# Side-chain preferences at a minibinder interface with SixA

The starting design is an 84-residue helical minibinder that rests its second and third helices, and neighbouring loops, against the phosphohistidine phosphatase SixA from Bacteroidota. All structures and binding effects described here are computed predictions, not measurements.

Target sequence: MAKTLYLMRHAQSVEKQAGQSDLDRELTPVGEKETFRMGAYLHREKINPDVIYTSSAVRAHATAKLLSDVIKFDVERIIPDEELAQASVRTFLEFITQLDDAYTSVMCIGHNPVISYVAEYLTGAEIGTLPTAGLVAMKLRVDSWQKADKACADVIFTISPAAIEGEQE

Starting binder: MTEAERLVEEYVEEREEEFREIVKDVIKNNPGADRVIIRSLAYDELLFEFAEDYDFDYTDELEDALFNAFRRFIKRLLDELLDQ

Folding the sequences together gives this model.
């Protein structure tokens, strides 16, 4: 069965406060708006993944939760993962290869630069720098997550809060 | 270009020779690695150098500026070193 992968960067976050861990940085009001716009877009396009994996960083998990409200996604299917918070490109790719083949569509919410480089590795395309809340959708040409490797996927689309705003103007 | 992007681009230009050697070392230390893997590892090394030179507060804008500038430099250099 064809596999679809959505890679998304967390939305805009506050500056680190004195004495605060980077992992505890929260979304800004702008980041909340970014997430709403992305969710509205995904809902309109009828995109609803089987599961959402997210970095355990507060800003990534919050992005997933807000997004799920907008797309009517069951929050119990959001899976925070500490490895995604600290992943290298290699460990992120290993994570993808270990996804359950019962899932035909998976969304991962993570951090730059890793999320952007993983998108480039899997598609072979020049994706560039994903902006906050930016998303790349890709379709794998292989029939199992275990077979995911270099240039194994075609980009379906890329989208960002700014691109959505430009279309509505 | 944002002010942050302009400043990071200037930083890369000022350190170009040093950064070339760092990227060459990443290639040497990771034989057979895919170019995207090398770009990611090189980025980490350049970010480390930036963090040693500057005491800064992380923002998404600065992260983007760093990623944009370092990514362009690393890609250009890899094209020069590996596509000959």
């Amino acid at each position: 069965m064809a596999k679809t992968l959505y890679l998304m960067r967390h939305a805009q976050s506050v500056e680190k406060q004195a004495g605060q861990s980077d992992l505890d940085r929260e979304l800004t009001p702008v980041g909340e708006k970014e997430t709403f716009r992305m969710g509205a877009y995904l809902h309109r396009e009828k995109i609803n993944p089987d599961v959402i994996y997210t970095s355990s960083a507060v800003r990534a998990h919050a992005t997933a939760k807000l997004l799920s409200d907008v797309i009517k996604f069951d929050v119990e299917r959001i899976i925070p993962d500490e490895e995604l918070a600290q992943a290298s490109v290699r460990t992120f790719l290993e994570f993808i290869t270990q996804l359950d083949d019962a899932y035909t569509s998976v969304m991962c919410i993570g951090h730059n630069p890793v999320i952007s480089y993983v998108a480039e590795y899997l598609t072979g395309a020049e994706i560039g720098t994903l902006p906050t809340a930016g998303l790349v959708a890709m379709k794998l040409r292989v029939d199992s997550w275990q077979k995911a490797d270099k240039a194994c996927a075609d980009v379906i689309f890329t989208i960002s809060p700014a691109a959505i705003e430009g279309e509505q103007e | 270009m944002t002010e942050a992007e302009r400043l990071v681009e200037e930083y890369v230009e000022e350190r170009e020779e040093e950064f070339r050697e760092i990227v060459k070392d990443v290639i040497k230390n990771n034989p057979g690695a895919d170019r995207v893997i090398i770009r990611s590892l090189a980025y980490d090394e350049l970010l480390f150098e930036f963090a040693e030179d500057y005491d800064f507060d992380y923002t998404d804008e600065l992260e983007d500026a760093l990623f944009n500038a370092f990514r362009r430099f690393i890609k250009r250099l890899l094209d020069e070193l590996l596509d000959q």

Helix 2 of the binder lies across the target's Val89, Arg90, Pro113, Tyr117 and Tyr121. From helix 3, Glu63 and Asp64 pair with target Arg9, while Phe67 settles among target Asn112, Pro113, Ser116, Tyr117 and Thr129. Every mutation is made in the binder, and each mutant is compared with the parent, the best design at that point.

## The start of helix 3 and the flanking loops

For binding to the target, mutating tyrosine 58 to tryptophan, aspartate 60 to lysine and arginine 71 to lysine is predicted to be highly detrimental. The mutant has no reliable pose. In the parent, loop residue Tyr58 only grazes the target, while on helix 3 Arg71 rests on target Gly128 and Asp60 hydrogen bonds to the backbone of target Ser13. Lysine cannot accept such a bond, which may contribute.

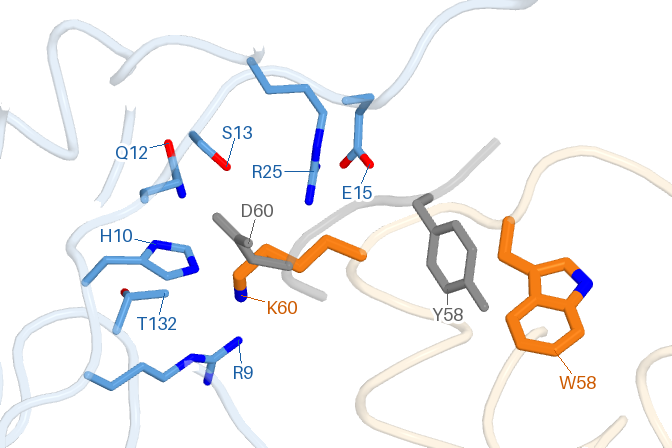
Aspartate 60 to lysine and tyrosine 58 to tryptophan near target Gln12, Ser13 and Glu15, with old side chains gray, new ones orange and target residues blue. Each close-up shows one of several predicted models, with close polar atoms joined by dashes; a bond that most other predictions lack is treated as absent in the text.

Changing aspartate 60 to lysine and glutamate 63 to isoleucine is likely a major setback. Again no dependable pose emerges. The parent's Glu63 forms salt bridges with target Arg9 and Arg25, so removing two acids and adding a positive charge probably mismatches this basic patch.

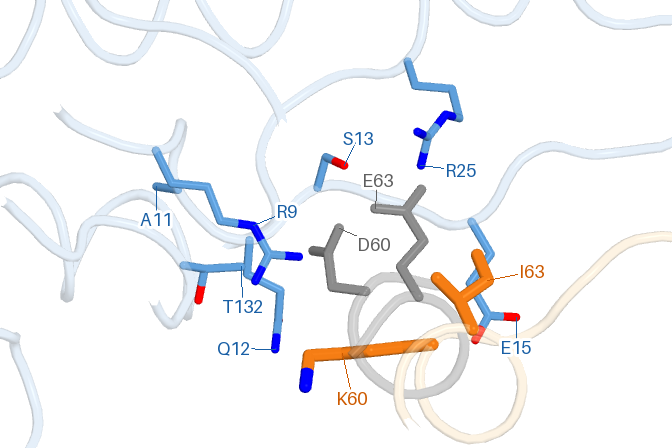
Aspartate 60 to lysine and glutamate 63 to isoleucine near target Arg9, Ser13 and Arg25.

For aspartate 34 to tyrosine, isoleucine 37 to glutamate and threonine 59 to tyrosine, the prediction is that binding is sharply down. The mutant cannot be placed with confidence. Loop residue Asp34 gives up the charge that pairs with target Lys150, helix 2 loses a hydrophobic side chain against target Val89 and Arg90, and a bulky ring replaces Thr59 beside target Glu15. Any of these could be responsible.

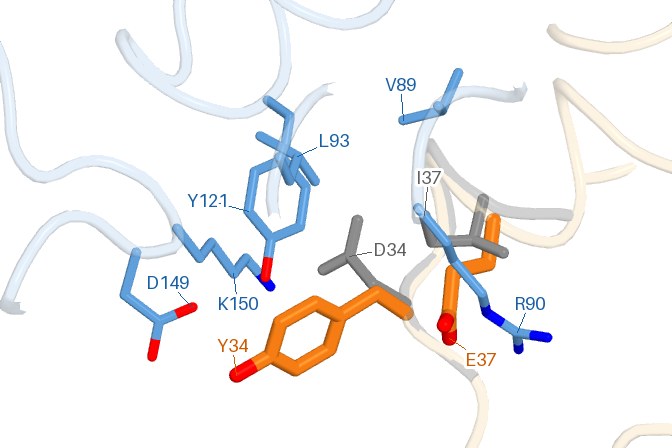
Isoleucine 37 to glutamate and aspartate 34 to tyrosine, laid onto the parent's pose, near target Val89, Arg90, Tyr121 and Lys150.

## The helical face around target Pro113 and Tyr117

With isoleucine 37 changed to tyrosine and tyrosine 43 to leucine, affinity for the target will probably decrease. Position 37 moves from target Val89 and Arg90 to Tyr121, and position 43 from target Pro113 to Tyr117. The binder's Asp44 and Leu47 gain contacts, but its Val36 and Ser40 leave target Tyr117, suggesting that helix 2 shifts into a poorer fit.

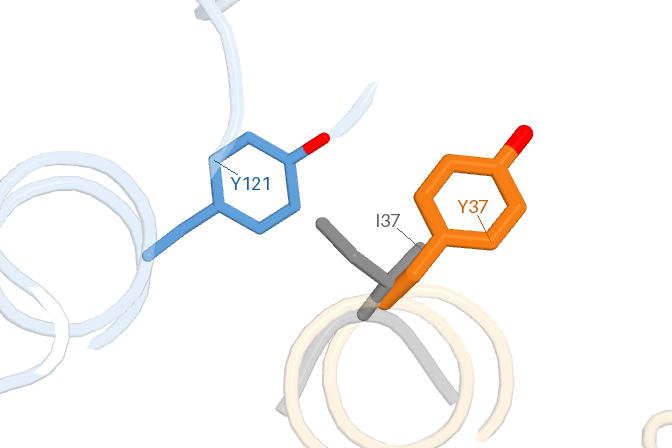
Isoleucine 37 to tyrosine beside target Tyr121, with the parent laid onto the mutant's pose.

For binding, the combination of tyrosine 43 to lysine, asparagine 68 to threonine and lysine 75 to arginine is predicted to be very detrimental. No credible pose remains. On helix 3, the parent's Asn68 hydrogen bonds to target Thr129 and Lys75 only brushes target Glu126. A charge at position 43, against the nonpolar ring of target Pro113, is a plausible but unisolated cause.

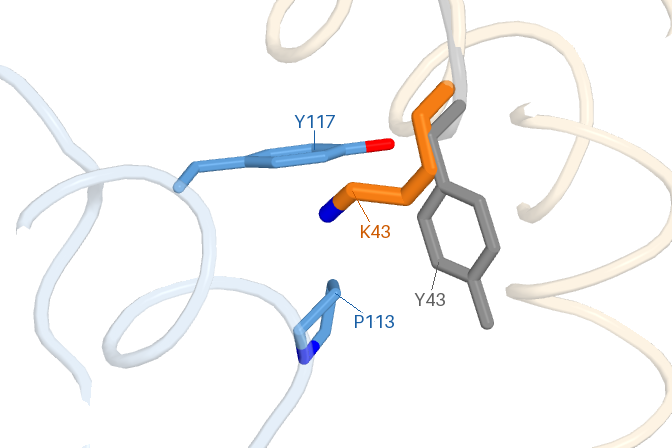
Tyrosine 43 to lysine near target Pro113 and Tyr117.

Mutating arginine 39 to glutamate, serine 40 to threonine and phenylalanine 67 to glutamate is likely a severe setback. On helix 2, Thr40 keeps the serine's contacts, but Glu39 turns a salt bridge with target Glu120 into a meeting of like charges. Glu67 hydrogen bonds to target Asn112 and Thr129 while losing Ser116 and Tyr117. Repulsion and lost aromatic packing probably outweigh the new bonds, including those made by the binder's Arg71.

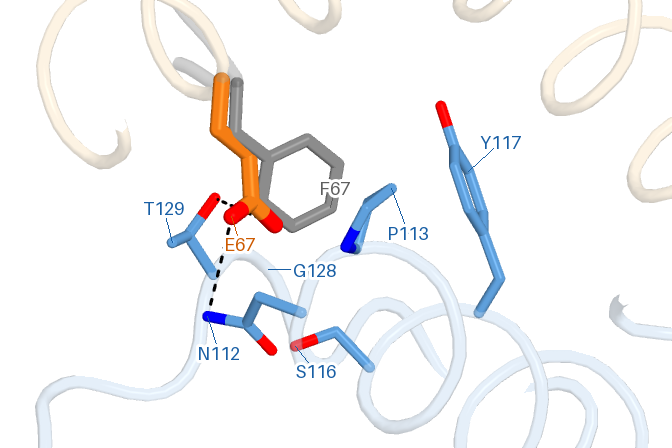
Phenylalanine 67 to glutamate among target Asn112, Pro113, Tyr117 and Thr129.

The call for valine 23 to isoleucine with tyrosine 43 to histidine is that predicted binding is up. His43 keeps the tyrosine's contact with target Pro113 and adds packing and a hydrogen bond to Tyr117, while the binder's Asn30 gains a bond to target Arg90. The smaller polar ring may fit better, although Ile23, away from the target on helix 1, could act indirectly. This mutant becomes the parent.

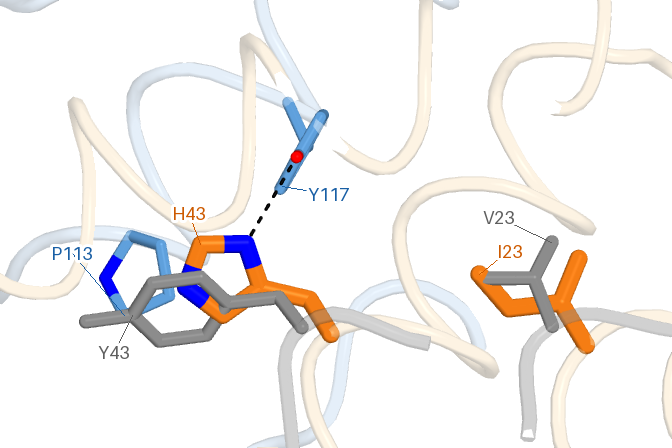
Tyrosine 43 to histidine and valine 23 to isoleucine, shown with target Pro113 and Tyr117.

## Salt bridges and the site around binder position 67

If arginine 39 becomes isoleucine and aspartate 64 becomes histidine, affinity will probably fall. Ile39 still lies on target Tyr117 but cannot pair with Glu120, and His64 abandons target Arg9 to skim Thr129. A new salt bridge from the binder's Lys75 to target Glu126 apparently does not compensate.

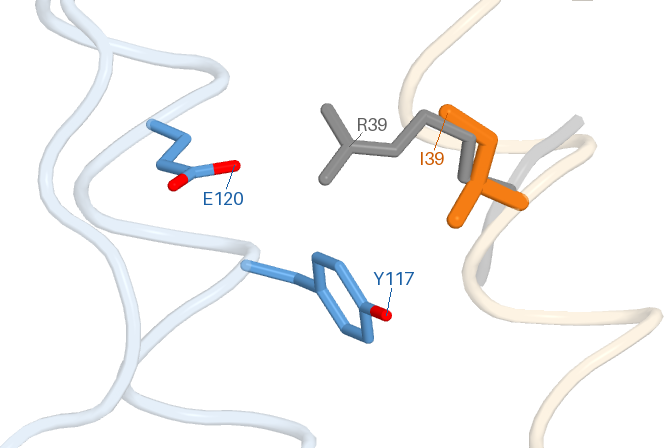
Arginine 39 to isoleucine beside target Tyr117 and Glu120.

For binding, changing asparagine 30 to glutamine, aspartate 34 to alanine and arginine 71 to lysine is expected to be strongly detrimental. The pose becomes too uncertain to read. In the parent, the loop residues Asn30 and Asp34 hold target Arg90 and Lys150, and Arg71 now bridges target Glu120 and Glu126. Disturbing these polar anchors together may be too much.

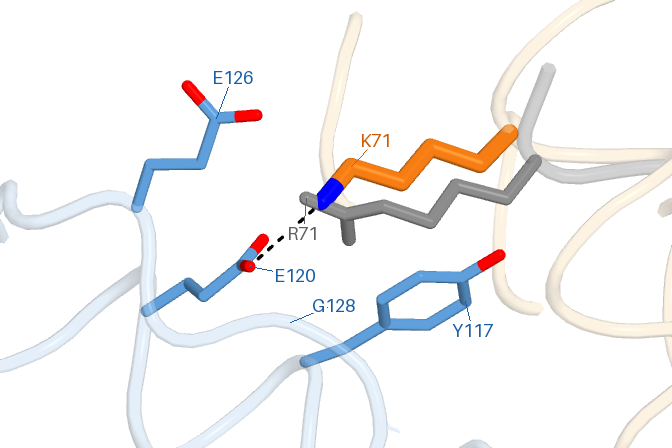
Arginine 71 to lysine near target Glu120, Glu126 and Gly128.

Glutamate 63 to arginine, made alone, is likely a setback. The salt bridge with target Arg9 disappears, and the new positive charge sits close to target Arg25. This single mutation is the clearest indication that the basic patch prefers an acid here.

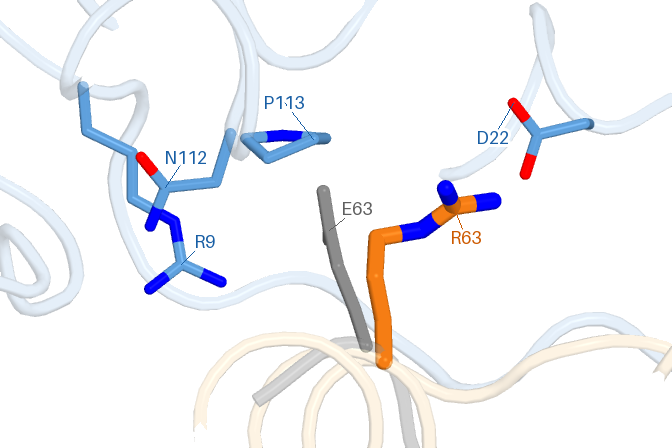
Glutamate 63 to arginine near target Arg9, Asp22 and Asn112.

For leucine 41 to methionine, glutamate 63 to aspartate and phenylalanine 67 to histidine, predicted binding is essentially flat. Met41 on helix 2, like the leucine, scarcely reaches target Arg90, and Asp63 preserves the salt bridge with target Arg9. His67 loses target Ser116 and Tyr117 but keeps Pro113, gains Asn112 and hydrogen bonds to Thr129. Retaining an acid and a ring may explain the tolerance. The parent is kept.

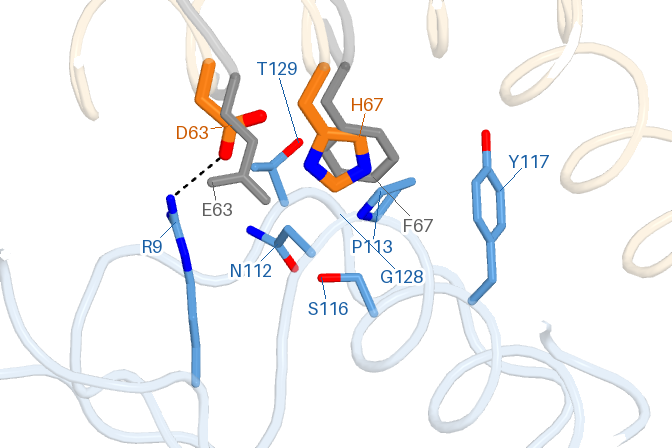
Phenylalanine 67 to histidine and glutamate 63 to aspartate near target Arg9, Pro113, Tyr117 and Thr129.

With isoleucine 37 changed to glutamine, tyrosine 58 to lysine and phenylalanine 67 to glutamine, affinity will probably decrease. Gln37 keeps target Tyr121 but loses Arg90, and Gln67 trades packing on target Ser116 and Tyr117 for hydrogen bonds to Asn112 and Thr129. Lys58 gains a salt bridge with target Glu15 and a backbone bond to Lys16, yet these seem not to repay the lost hydrophobic surface.

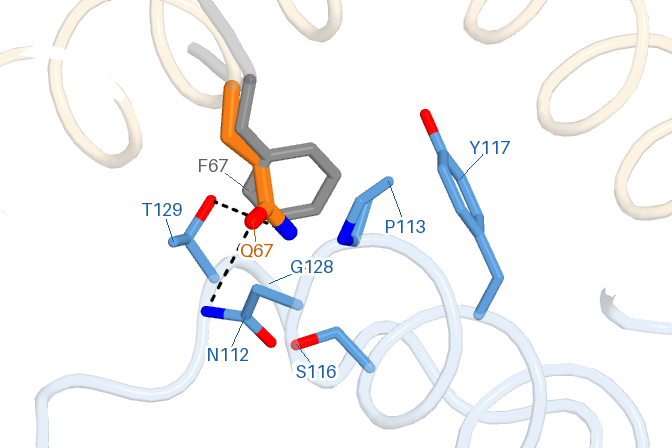
Phenylalanine 67 to glutamine among target Asn112, Ser116, Tyr117 and Thr129.

## The loop beside target Glu15 and the helical framework

For binding to the target, threonine 59 to serine is predicted to be beneficial. Ser59 still rests on target Glu15, while the binder's Tyr58 gains a backbone hydrogen bond with target Lys16 and Phe67 regains target Asn112. Removing a methyl group may let the loop settle closer. The gain comes even though the binder's Asn30 and His43 lose their hydrogen bonds, and Ser59 is carried forward.

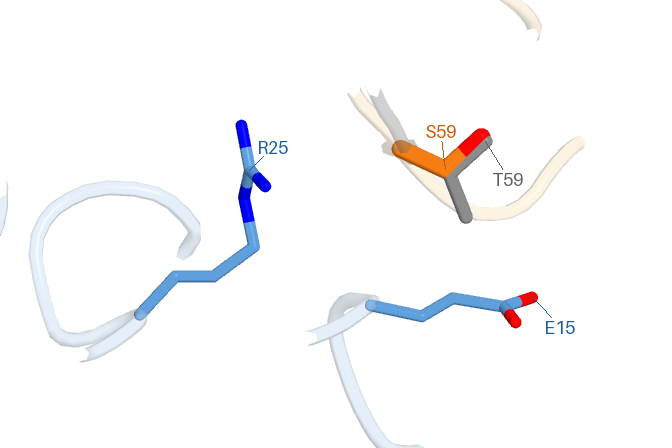
Threonine 59 to serine near target Glu15 and Arg25.

Mutating histidine 43 to asparagine, phenylalanine 48 to alanine and asparagine 68 to arginine is likely an improvement. Asn43 packs against target Pro113 and Tyr117 and restores the hydrogen bond to the latter, and the binder's Asn30 recovers target Arg90. Position 48 on helix 2 makes no lasting target contact, and Arg68 gives up the bond to target Thr129. The compact amide is an attractive explanation, but its share is not isolated. All three mutations pass into the parent.

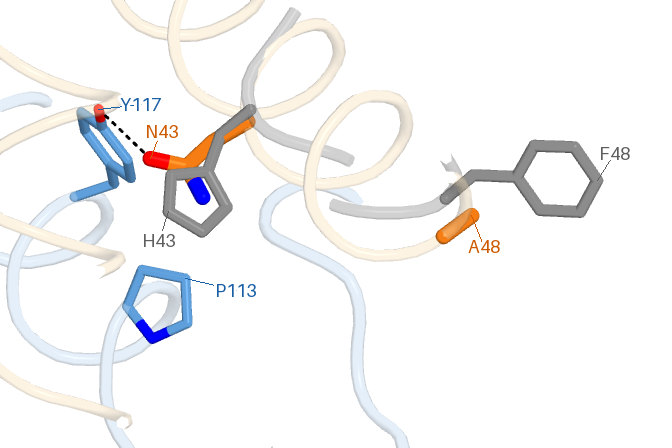
Histidine 43 to asparagine and phenylalanine 48 to alanine, shown with target Pro113 and Tyr117.

The call for glutamate 13 to alanine, arginine 15 to lysine and glutamate 52 to lysine is that predicted binding is far down. These positions on helices 1 and 2 have no steady target contact before or after, so direct contacts do not explain the result. The binder's Asn30, Tyr58 and Lys75 all lose polar links to the target, perhaps through a change in the fold or overall charge.

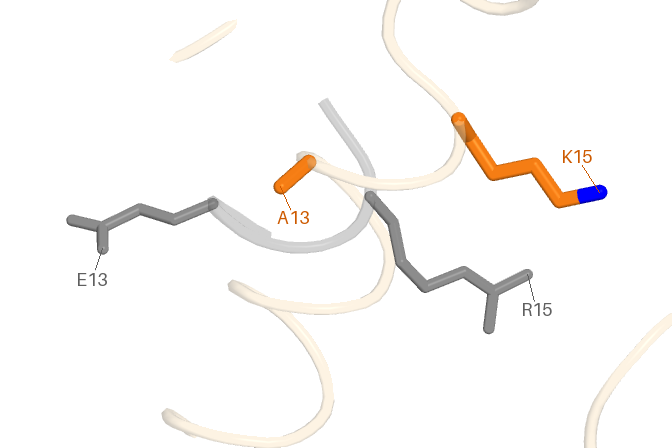
Glutamate 13 to alanine and arginine 15 to lysine, with no target residue close enough to draw.

## The acidic rim at target Glu120 and Glu126

Should lysine 75 become phenylalanine and leucine 77 become valine, affinity will probably drop. Phe75 exchanges a salt bridge with target Glu126 for a glancing contact with Tyr117, while position 77, also on helix 3, stays off the interface. The binder's Arg39 loses target Glu120 as well, so weaker charge pairing is a reasonable explanation.

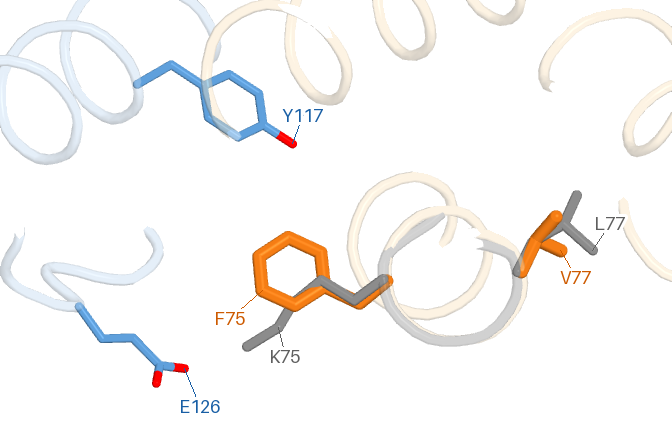
Lysine 75 to phenylalanine and leucine 77 to valine, shown with target Tyr117 and Glu126.

For binding, the set of arginine 68 to alanine, arginine 71 to lysine and lysine 75 to glutamate is predicted to be detrimental. Ala68 loses only a marginal contact with target Thr129. Lys71, however, keeps the charge without keeping the bridges to target Glu120 and Glu126, and Glu75 also leaves Glu126. Arginine's longer reach and broad guanidinium group may be what lets position 71 span both acids.

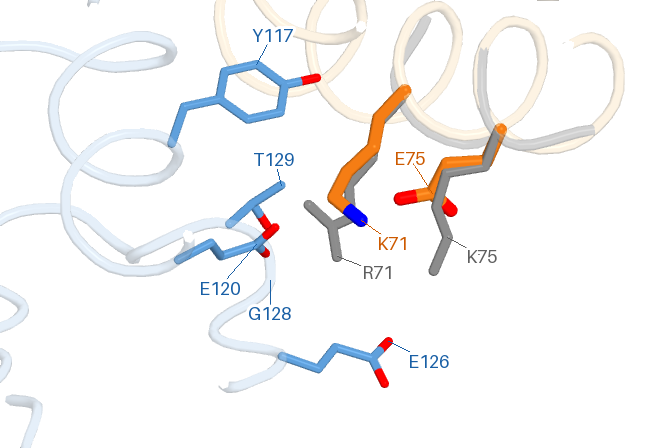
Arginine 71 to lysine and lysine 75 to glutamate near target Glu120, Glu126 and Gly128.

Changing arginine 39 to isoleucine and serine 59 to asparagine is likely a setback. Ile39 again keeps target Tyr117 but forfeits Glu120. Asn59 stays on target Glu15, which now has the binder's like-charged Asp57 close by. Both the missing salt bridge and the larger loop residue may contribute.

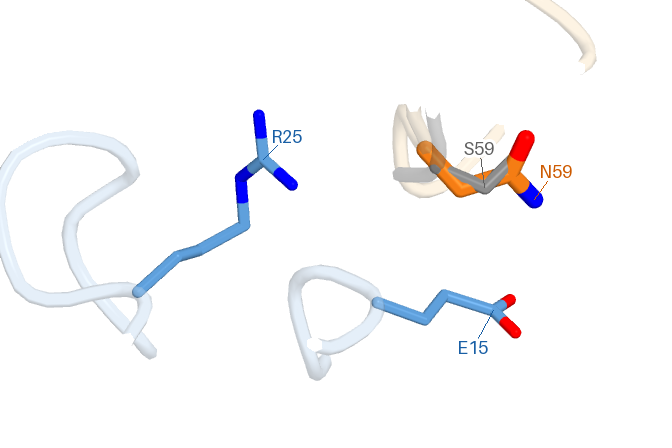
Serine 59 to asparagine near target Glu15 and Arg25.

## What the target favors

The best design carries Ile23, Asn43, Ala48, Ser59 and Arg68. It has a confidently modelled interface and is predicted to bind far better than the starting design.

Final binder: MTEAERLVEEYVEEREEEFREIIKDVIKNNPGADRVIIRSLANDELLAEFAEDYDFDYSDELEDALFRAFRRFIKRLLDELLDQ

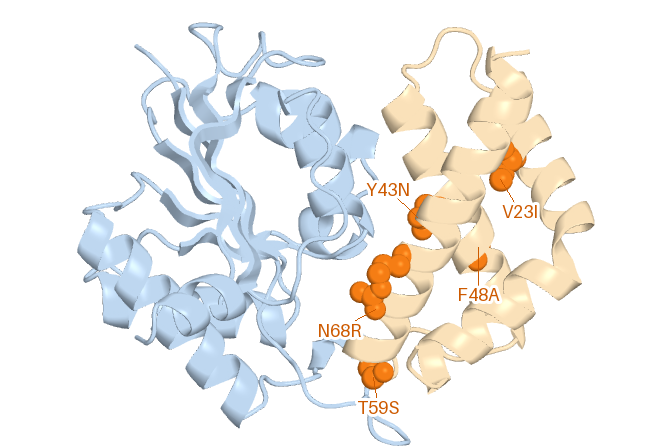
The final complex, with the target pale blue, the binder pale orange and side chains that differ from the start as orange spheres.

The predictions favor a packed centre bordered by matched charges. At the centre, binder positions 36, 37, 40, 43 and 67 cover target Val89, Pro113, Tyr117 and Tyr121. Isoleucine is preferred at 37 and a ring at 67, where phenylalanine is retained and histidine appears tolerated. Position 43 seems best served by a compact, neutral polar side chain, asparagine or histidine, and loop position 59 by serine.

Around this centre, the predictions favor binder acids at 60, 63 and 64 facing target Arg9 and Arg25, and at 34 facing target Lys150. Opposite target Glu120 and Glu126, they favor arginine at binder positions 39 and 71 and lysine at 75.

They argue against reversing or removing these charges, shortening Arg71 to lysine, replacing the ring at 67 with glutamate or glutamine, and assuming that residues away from the interface are free to change. Only the preferences at 59 and 63 rest on single mutations, and the others are inferred from combinations and modelled contacts.